Engineer: The surface our nanobody covers is formed by two helices and nearby loops of a transcriptional regulatory protein from Dictyoglomus.

The target sequence, possibly a single domain, is: MKKILIVEDEQNVRGLIKETLEFLNKYEIHEAGTGKEALEKIKELNPDLVILDIMLPDIDGYTICEQIKEDPSLNSLVLILTARSSDLDKRVGYSMGADDYMTKPFGLADLITRVENLLGE

The starting nanobody is: QVQLVESGGGLVQAGGSLRLSCAASGSISSDYIEGWYRQAPGKQRELVAAIDEDGSTKYADSVKGRFTISRDNAKNTVYLQMNSLKPGDTAVYYCNLRLLGPGGPPKYWGQGTQVTVSS

The predicted pose of the binder on its target:
Amino acid sequence: MKKILIVEDEQNVRGLIKETLEFLNKYEIHEAGTGKEALEKIKELNPDLVILDIMLPDIDGYTICEQIKEDPSLNSLVLILTARSSDLDKRVGYSMGADDYMTKPFGLADLITRVENLLGE
Amino acid sequence: QVQLVESGGGLVQAGGSLRLSCAASGSISSDYIEGWYRQAPGKQRELVAAIDEDGSTKYADSVKGRFTISRDNAKNTVYLQMNSLKPGDTAVYYCNLRLLGPGGPPKYWGQGTQVTVSS
Repeated sequence: MKKILIVEDEQNVRGLIKETLEFLNKYEIHEAGTGKEALEKIKELNPDLVILDIMLPDIDGYTICEQIKEDPSLNSLVLILTARSSDLDKRVGYSMGADDYMTKPFGLADLITRVENLLGE
Repeated sequence: QVQLVESGGGLVQAGGSLRLSCAASGSISSDYIEGWYRQAPGKQRELVAAIDEDGSTKYADSVKGRFTISRDNAKNTVYLQMNSLKPGDTAVYYCNLRLLGPGGPPKYWGQGTQVTVSS
């Protein structure tokens, strides 16, 4: 079963993403509400996908994305999901190694489609 | 090959200003993003400001309205103008250049320059 870590500090948004993906009955879902918690869980779980908000209270999400992609022991794909929507924001995210980029507000069907595309389902 | 040299750091009182410079040597033949990052003791490195080859800019929320990134193409130099400095801006500041292209983007870092803001 593929493992997904949702990194989002806003509890309502994090819960919505979790409930949506759990409804599919395909994934083992994990959560982090801070960047520090995220880094710990990424190391512990080596998740198949990290859904990552850039705007975290403690650690810049770009830094987390880059650390994931520079660590040869990790195999995680990164979907950035954030309110930062400028073209330069997206280029920075991809330059850090992000595999896909979604902006808030987002559609749940679009989220599901992107997750399935990244995980090959 | 690209080499990056930062300058302009130092000690400044709260409310003061500093201008950091990052001179690049070498030729750049692809699209790129240049940026300033900072790292305070015990914290992760964070992006402060970025500028692309077309002059588009972005800023961290904590510095927006106070810091300005700019580029002088004739001197191949990127600047960070830091106004209204706060003790929380104390960090080592690094300039960075990321080439965009297939095979993963090569990136270059400067050695860093210390900025210390006293209360």

Analyst: The patch mixes hydrophobic residues (Tyr62, Leu88, Val92, Met96) with charged ones (Glu66, Glu70, Arg84, Asp89, Arg91). Numbering runs sequentially along each chain, without an antibody scheme. All structures and outcomes here are predictions, untested by experiment. Each round is compared with the incumbent, the best design so far.

Engineer: We begin in the binder's CDR2, with p.Asp52Trp+p.Glu53Asp.

Analyst: That is a large predicted loss. Both original residues form salt bridges with target Arg91, and Asp52 also rests against target Leu88. The variant has no reliable pose. Tryptophan removes a charge and adds bulk, while aspartate shortens the reach, so either could be responsible.

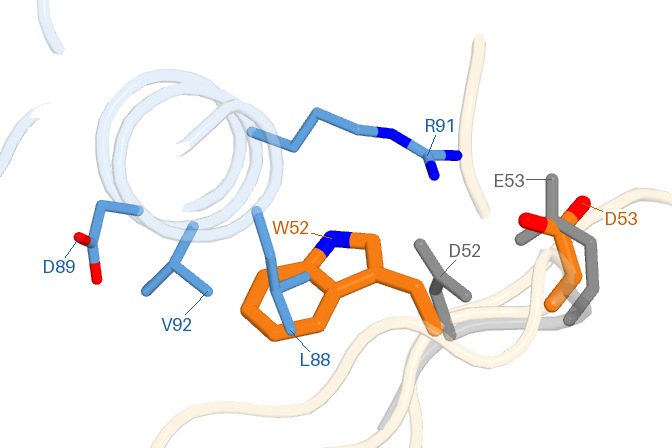
The p.Asp52Trp+p.Glu53Asp variant overlaid on the earlier pose near Leu88, Asp89, Arg91 and Val92, with old side chains gray, new ones orange and target residues blue. Here and below, any dashes link polar atoms that lie close in one sampled model; the description keeps to bonds found in a majority of the models.

Engineer: What about p.Asp31Glu+p.Thr57Asn, in CDR1 and CDR2?

Analyst: It ranks far lower. Binder Asp31 only grazes target Arg91, and Thr57 only grazes target Leu88, yet the variant cannot be placed with confidence. Such light contacts don't explain the drop.

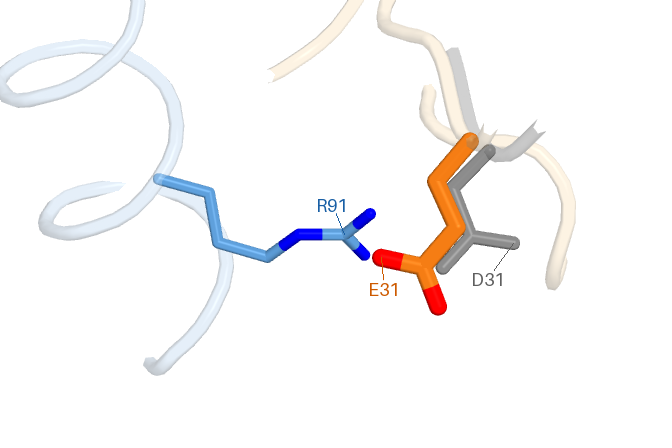
The p.Asp31Glu change beside target Arg91.

Engineer: And p.Asp52Trp+p.Lys58Ile?

Analyst: Predicted affinity decreases sharply. Binder Lys58 lies against target Leu88 and pairs with Asp89, though it is also near the like-charged Arg84. No trustworthy pose emerges. Because Trp52 appeared in an earlier loss, this says little about isoleucine.

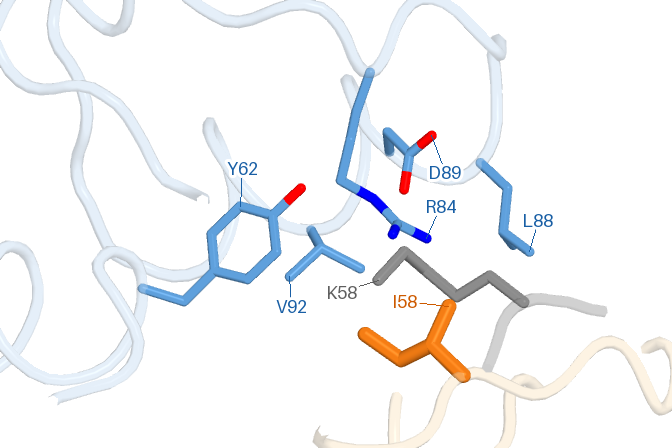
The p.Lys58Ile change among target Tyr62, Arg84, Leu88, Asp89 and Val92.

Engineer: How does p.Asp52Asn+p.Ser56Asp fare?

Analyst: It ranks much lower, with no dependable pose. Asparagine removes the charge facing target Arg91, while binder position 56, which just brushes target Leu88, acquires one. The pair can't separate those effects.

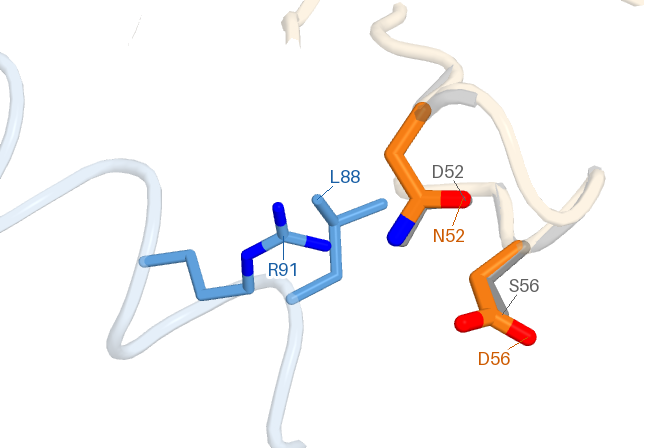
The p.Asp52Asn+p.Ser56Asp variant overlaid on the earlier pose near target Leu88 and Arg91.

Engineer: Then p.Asp52Asn alone?

Analyst: A large predicted loss as well, again without a credible pose. Asparagine is about the size of aspartate but neutral, so the salt bridge from binder Asp52 to target Arg91 is probably essential to this arrangement.

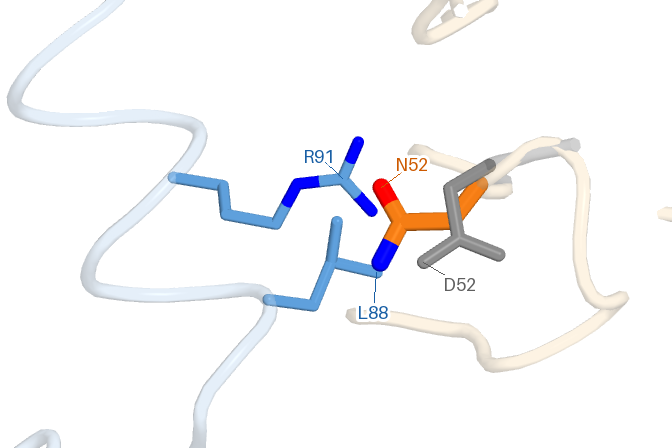
The p.Asp52Asn variant overlaid on the earlier pose near target Leu88 and Arg91.

Engineer: What does p.Ser30Asp+p.Pro105Asp do, in CDR1 and CDR3?

Analyst: It ranks higher and becomes the incumbent. Binder Pro105 sat against target Ser95, whereas neither new aspartate makes a lasting contact. However, binder Asp31 now forms a salt bridge with target Arg91. The benefit may be indirect, through loop shape or overall charge, and neither change can claim it alone.

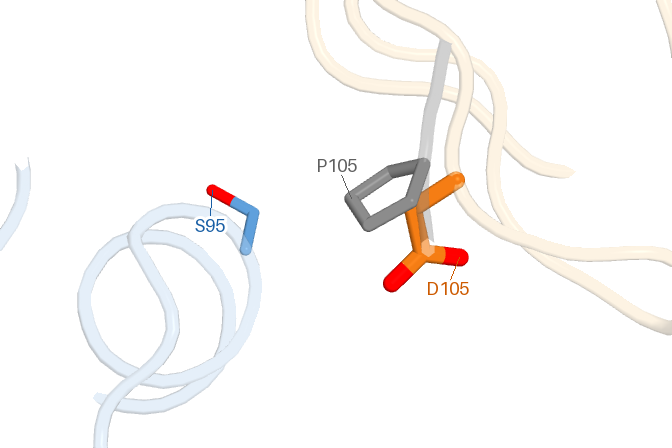
The p.Pro105Asp change near target Ser95.

Engineer: Next is p.Ser56His+p.Lys58Tyr.

Analyst: The pair is predicted to diminish binding greatly. In the incumbent, binder Lys58 fits among target Tyr62, Leu88, Asp89 and Val92, and Ser56 skims Leu88. The variant has no convincing pose. The added rings may crowd this area, though either could be the cause.

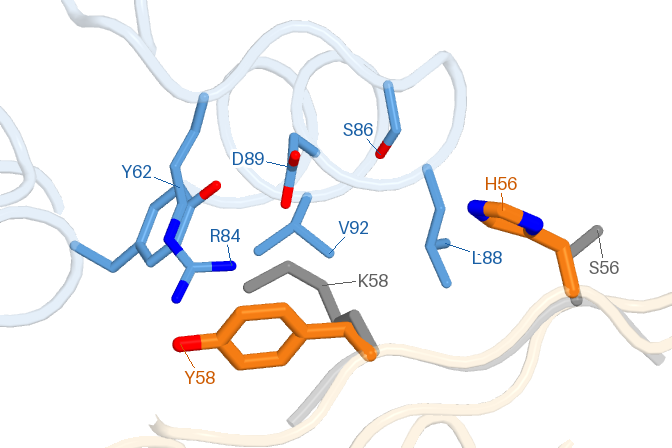
The p.Ser56His+p.Lys58Tyr variant overlaid on the earlier pose near target Tyr62, Arg84, Leu88, Asp89 and Val92.

Engineer: And p.Asp31Glu+p.Tyr32Phe, in CDR1?

Analyst: It ranks far lower. Binder Asp31 had its salt bridge to target Arg91, which Tyr32 hardly touched, and the pose is now unreliable. Both variants carrying Glu31 have dropped steeply, hinting that the longer side chain fits poorly, although it is never tested alone.

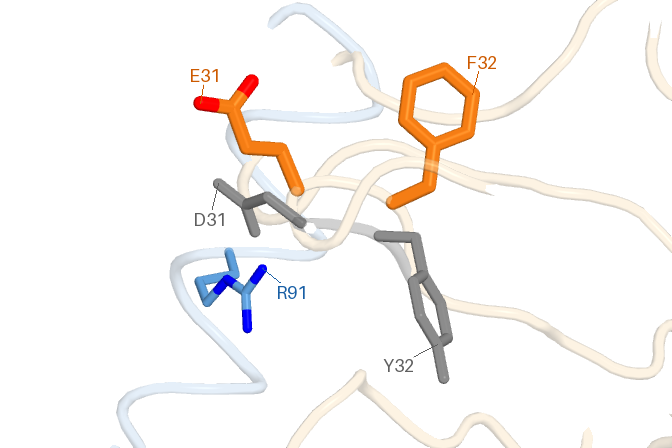
The p.Asp31Glu+p.Tyr32Phe variant overlaid on the earlier pose near target Arg91.

Engineer: What happens with p.Lys58Met?

Analyst: Predicted affinity increases, and Met58 is carried forward. It keeps lysine's packing against target Tyr62, Leu88 and Val92, giving up the salt bridge to Asp89 but also the repulsion from Arg84. The backbone of binder Tyr59 regains a hydrogen bond to Arg84 seen in the starting design. A flexible, neutral side chain seems to suit this largely hydrophobic spot better.

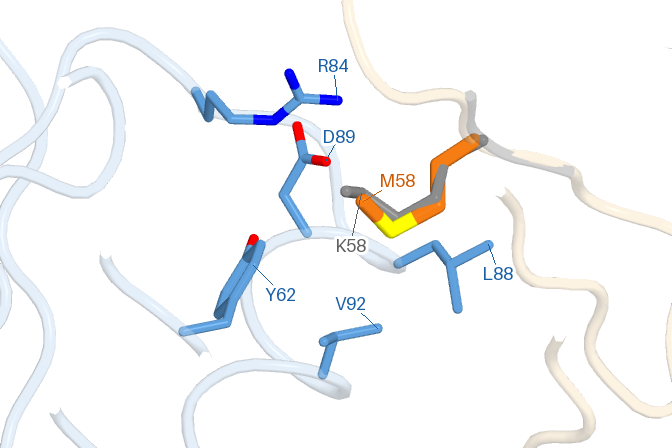
The p.Lys58Met change among target Tyr62, Arg84, Leu88, Asp89 and Val92.

Engineer: How about p.Ile33Val+p.Thr57Phe?

Analyst: The predicted loss is large, and no pose is well supported. Binder Ile33 nestles against target Leu88, Arg91 and Val92, and valine may fill that space less well. Phenylalanine also adds bulk where Thr57 scarcely reached Leu88, so the cause stays open.

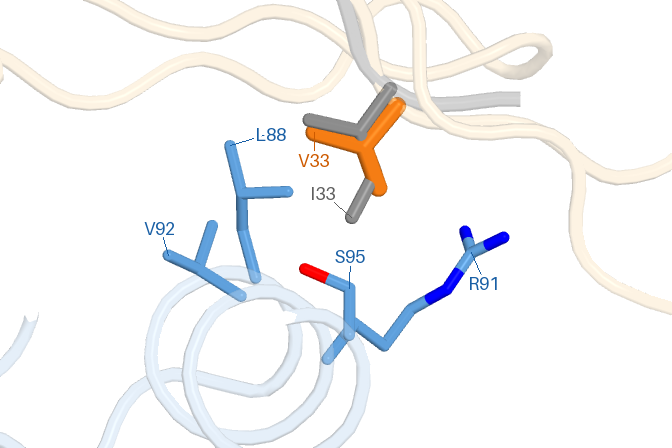
The p.Ile33Val change near target Leu88, Arg91, Val92 and Ser95.

Engineer: Now p.Asp31Gln.

Analyst: It ranks lower. In the current incumbent, binder Asp31 is back to grazing target Arg91, and glutamine does the same. The contacts offer no explanation, but glutamine shares glutamate's extra length, which may be unwelcome here.

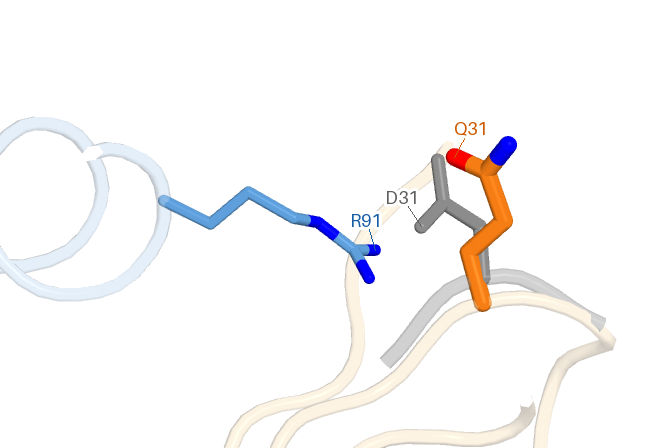
The p.Asp31Gln change beside target Arg91.

Engineer: And p.Asp31Asn+p.Asp105Thr?

Analyst: Together they are predicted to boost binding, and both join the incumbent. Binder Asn31 forms a hydrogen bond with target Arg91, and Thr105 lightly meets target Ser95, where aspartate had no stable contact. That fits a preference for a short polar residue at 31, though the threonine may contribute too.

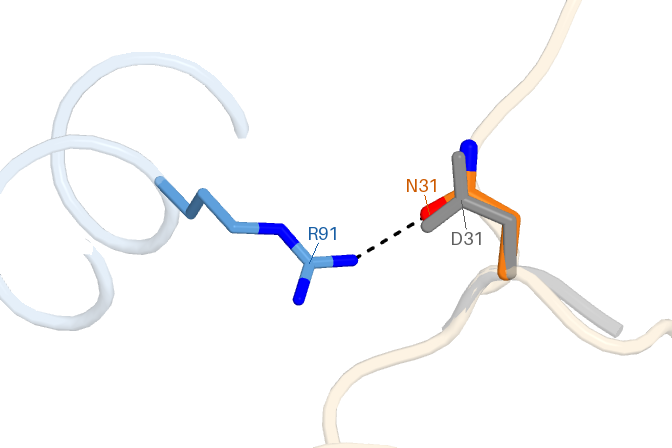
The p.Asp31Asn change beside target Arg91.

Engineer: What comes of p.Tyr32Phe+p.Glu53Asp?

Analyst: Predicted affinity decreases. Binder position 53 keeps its salt bridge to target Arg91, and position 32 stays at that arginine's fringe. The shorter acid might pair with poorer geometry, but the contacts themselves show no difference.

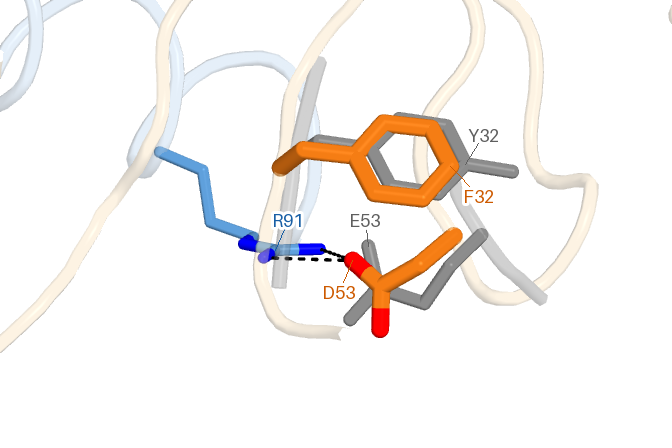
The p.Tyr32Phe+p.Glu53Asp changes near target Arg91.

Engineer: What about p.Tyr32Leu?

Analyst: It ranks far lower. Leucine, like tyrosine, makes only glancing contact with target Arg91, and binder Arg45 even gains a salt bridge to target Glu66. The interface doesn't account for this; perhaps the aromatic ring supports the shape of CDR1.

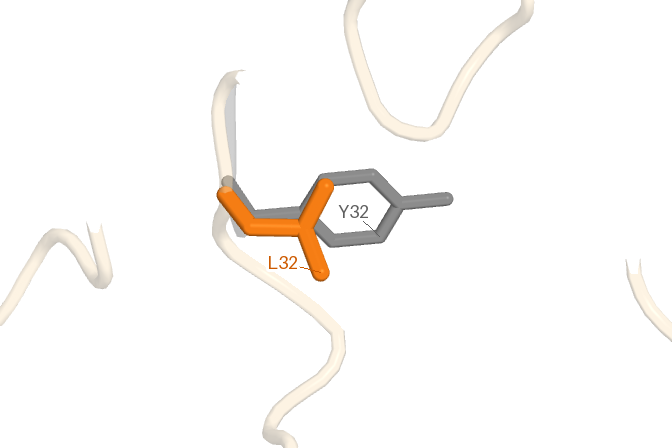
The p.Tyr32Leu change, with no target residue close enough to be drawn.

Engineer: And p.Tyr32Phe+p.Pro106Lys?

Analyst: It ranks about level, so the incumbent stays. Binder Phe32 still skims target Arg91, CDR3 position 106 has no persistent contact either way, and Leu100 settles against target Ser95. Keeping the ring at 32 without its hydroxyl appears tolerable.

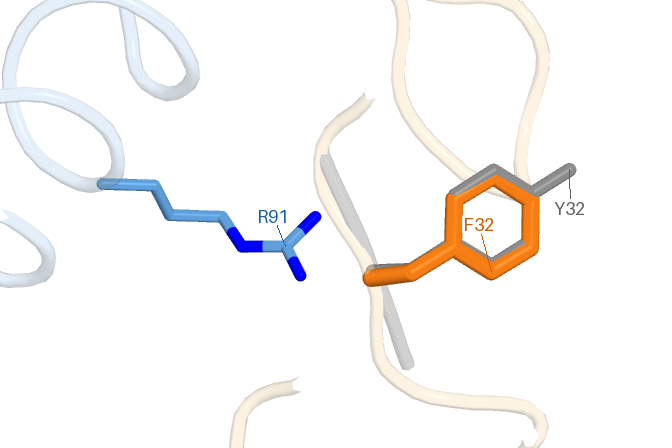
The p.Tyr32Phe change near target Arg91.

Engineer: Next, p.Tyr32Phe+p.Glu34Met, both in CDR1.

Analyst: Predicted affinity is essentially unchanged, and neither is kept. Binder position 34 doesn't engage the target steadily with either residue, and Phe32 remains marginal. Since phenylalanine again looks harmless, Asp53 is the likelier cause of the loss when those two were paired.

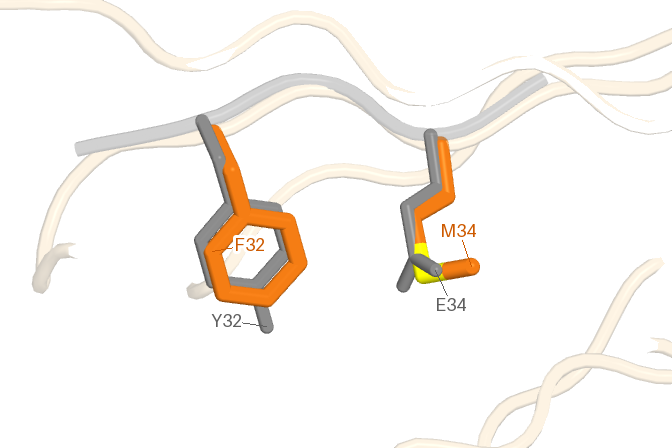
The p.Tyr32Phe+p.Glu34Met changes, with no target residue close enough to be drawn.

Engineer: What does p.Arg98Met do in CDR3?

Analyst: It is predicted to diminish binding substantially. Binder Arg98 forms a salt bridge with target Glu66 and leans on Met96. Methionine loses both and lies against target Ser95 instead. Binder Arg45 picks up Glu66, apparently without compensating. Unlike position 58, this site seems to need its long, positive side chain.

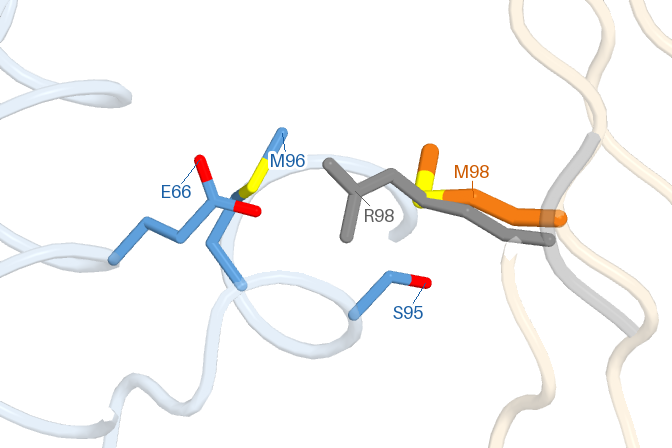
The p.Arg98Met change near target Glu66, Ser95 and Met96.

Engineer: How does p.Asp30Ser+p.Glu34Met compare?

Analyst: It ranks about the same and isn't adopted. Neither binder position holds a steady contact before or after. Elsewhere, binder Asn31 loses its hydrogen bond to target Arg91, while Arg45 pairs with target Glu66. Those shifts may offset each other, or both may matter little.

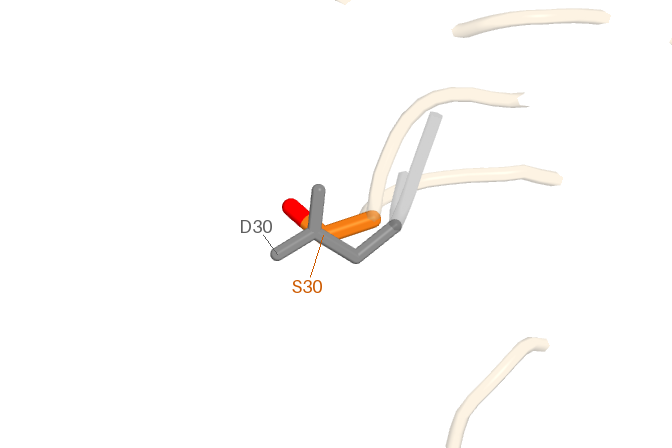
The p.Asp30Ser change, with no target residue close enough to be drawn.

Engineer: And p.Asp52Glu+p.Thr105Asn?

Analyst: That is a large predicted loss, with no reliable pose. Glutamate keeps the charge of binder Asp52 but may be too long to sit against target Leu88 while pairing with Arg91. Thr105 only brushed target Ser95, so I suspect position 52, though the changes aren't separated.

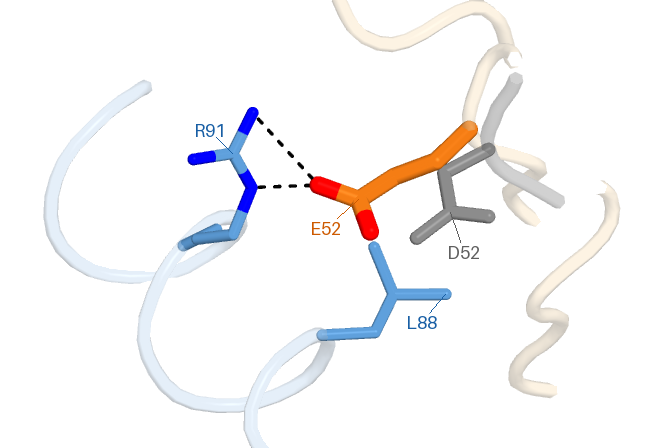
The p.Asp52Glu change near target Leu88 and Arg91.

Engineer: Which design is best overall?

Analyst: The one carrying p.Ser30Asp+p.Asp31Asn+p.Lys58Met+p.Pro105Thr relative to the start. It ranks far higher than the starting nanobody, and its interface is predicted with confidence.

Its sequence is: QVQLVESGGGLVQAGGSLRLSCAASGSISDNYIEGWYRQAPGKQRELVAAIDEDGSTMYADSVKGRFTISRDNAKNTVYLQMNSLKPGDTAVYYCNLRLLGPGGTPKYWGQGTQVTVSS

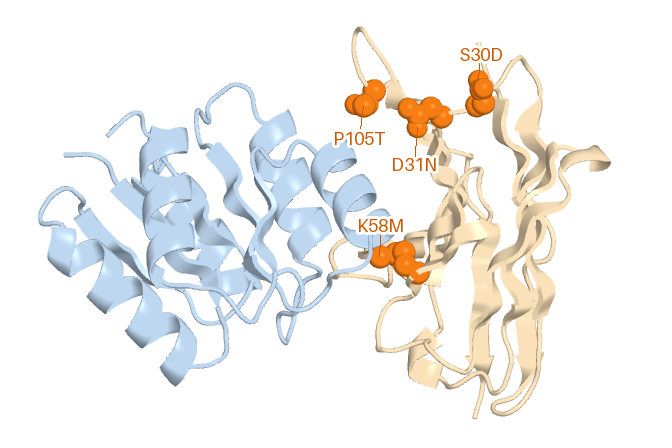
The whole final complex, with the target pale blue, the binder pale orange and side chains that differ from the start as orange spheres.

Engineer: So what does this target want from a binder?

Analyst: The predictions favor surrounding target Arg91 with the binder's short, acidic Asp52, the longer Glu53 and a short polar residue such as Asn31. Around target Leu88 they favor hydrophobic packing, from Ile33 and a flexible, neutral Met58. The acidic target residues call for positive partners: Arg98 for Glu66, and Lys107 for both Glu66 and Glu70.

Other binder contacts persist but are never varied. Tyr37 covers target Met96, Gln44 meets Ile59 and Gln67, Leu47 lies against Tyr62, and Asp61 pairs with Arg84. The backbones of binder Arg45, Leu47 and Tyr59 hydrogen-bond to target Thr63, Asp60 and Arg84, respectively.

In the binder, the predictions argue against neutralizing Asp52 or Arg98, lengthening the side chain at 31, or losing the aromatic ring at 32. Lengthening 52, shortening 33 or 53, and putting rings at 56 to 58 also look risky, though that evidence comes only from paired changes. Positions 30, 34 and 106 appear more forgiving.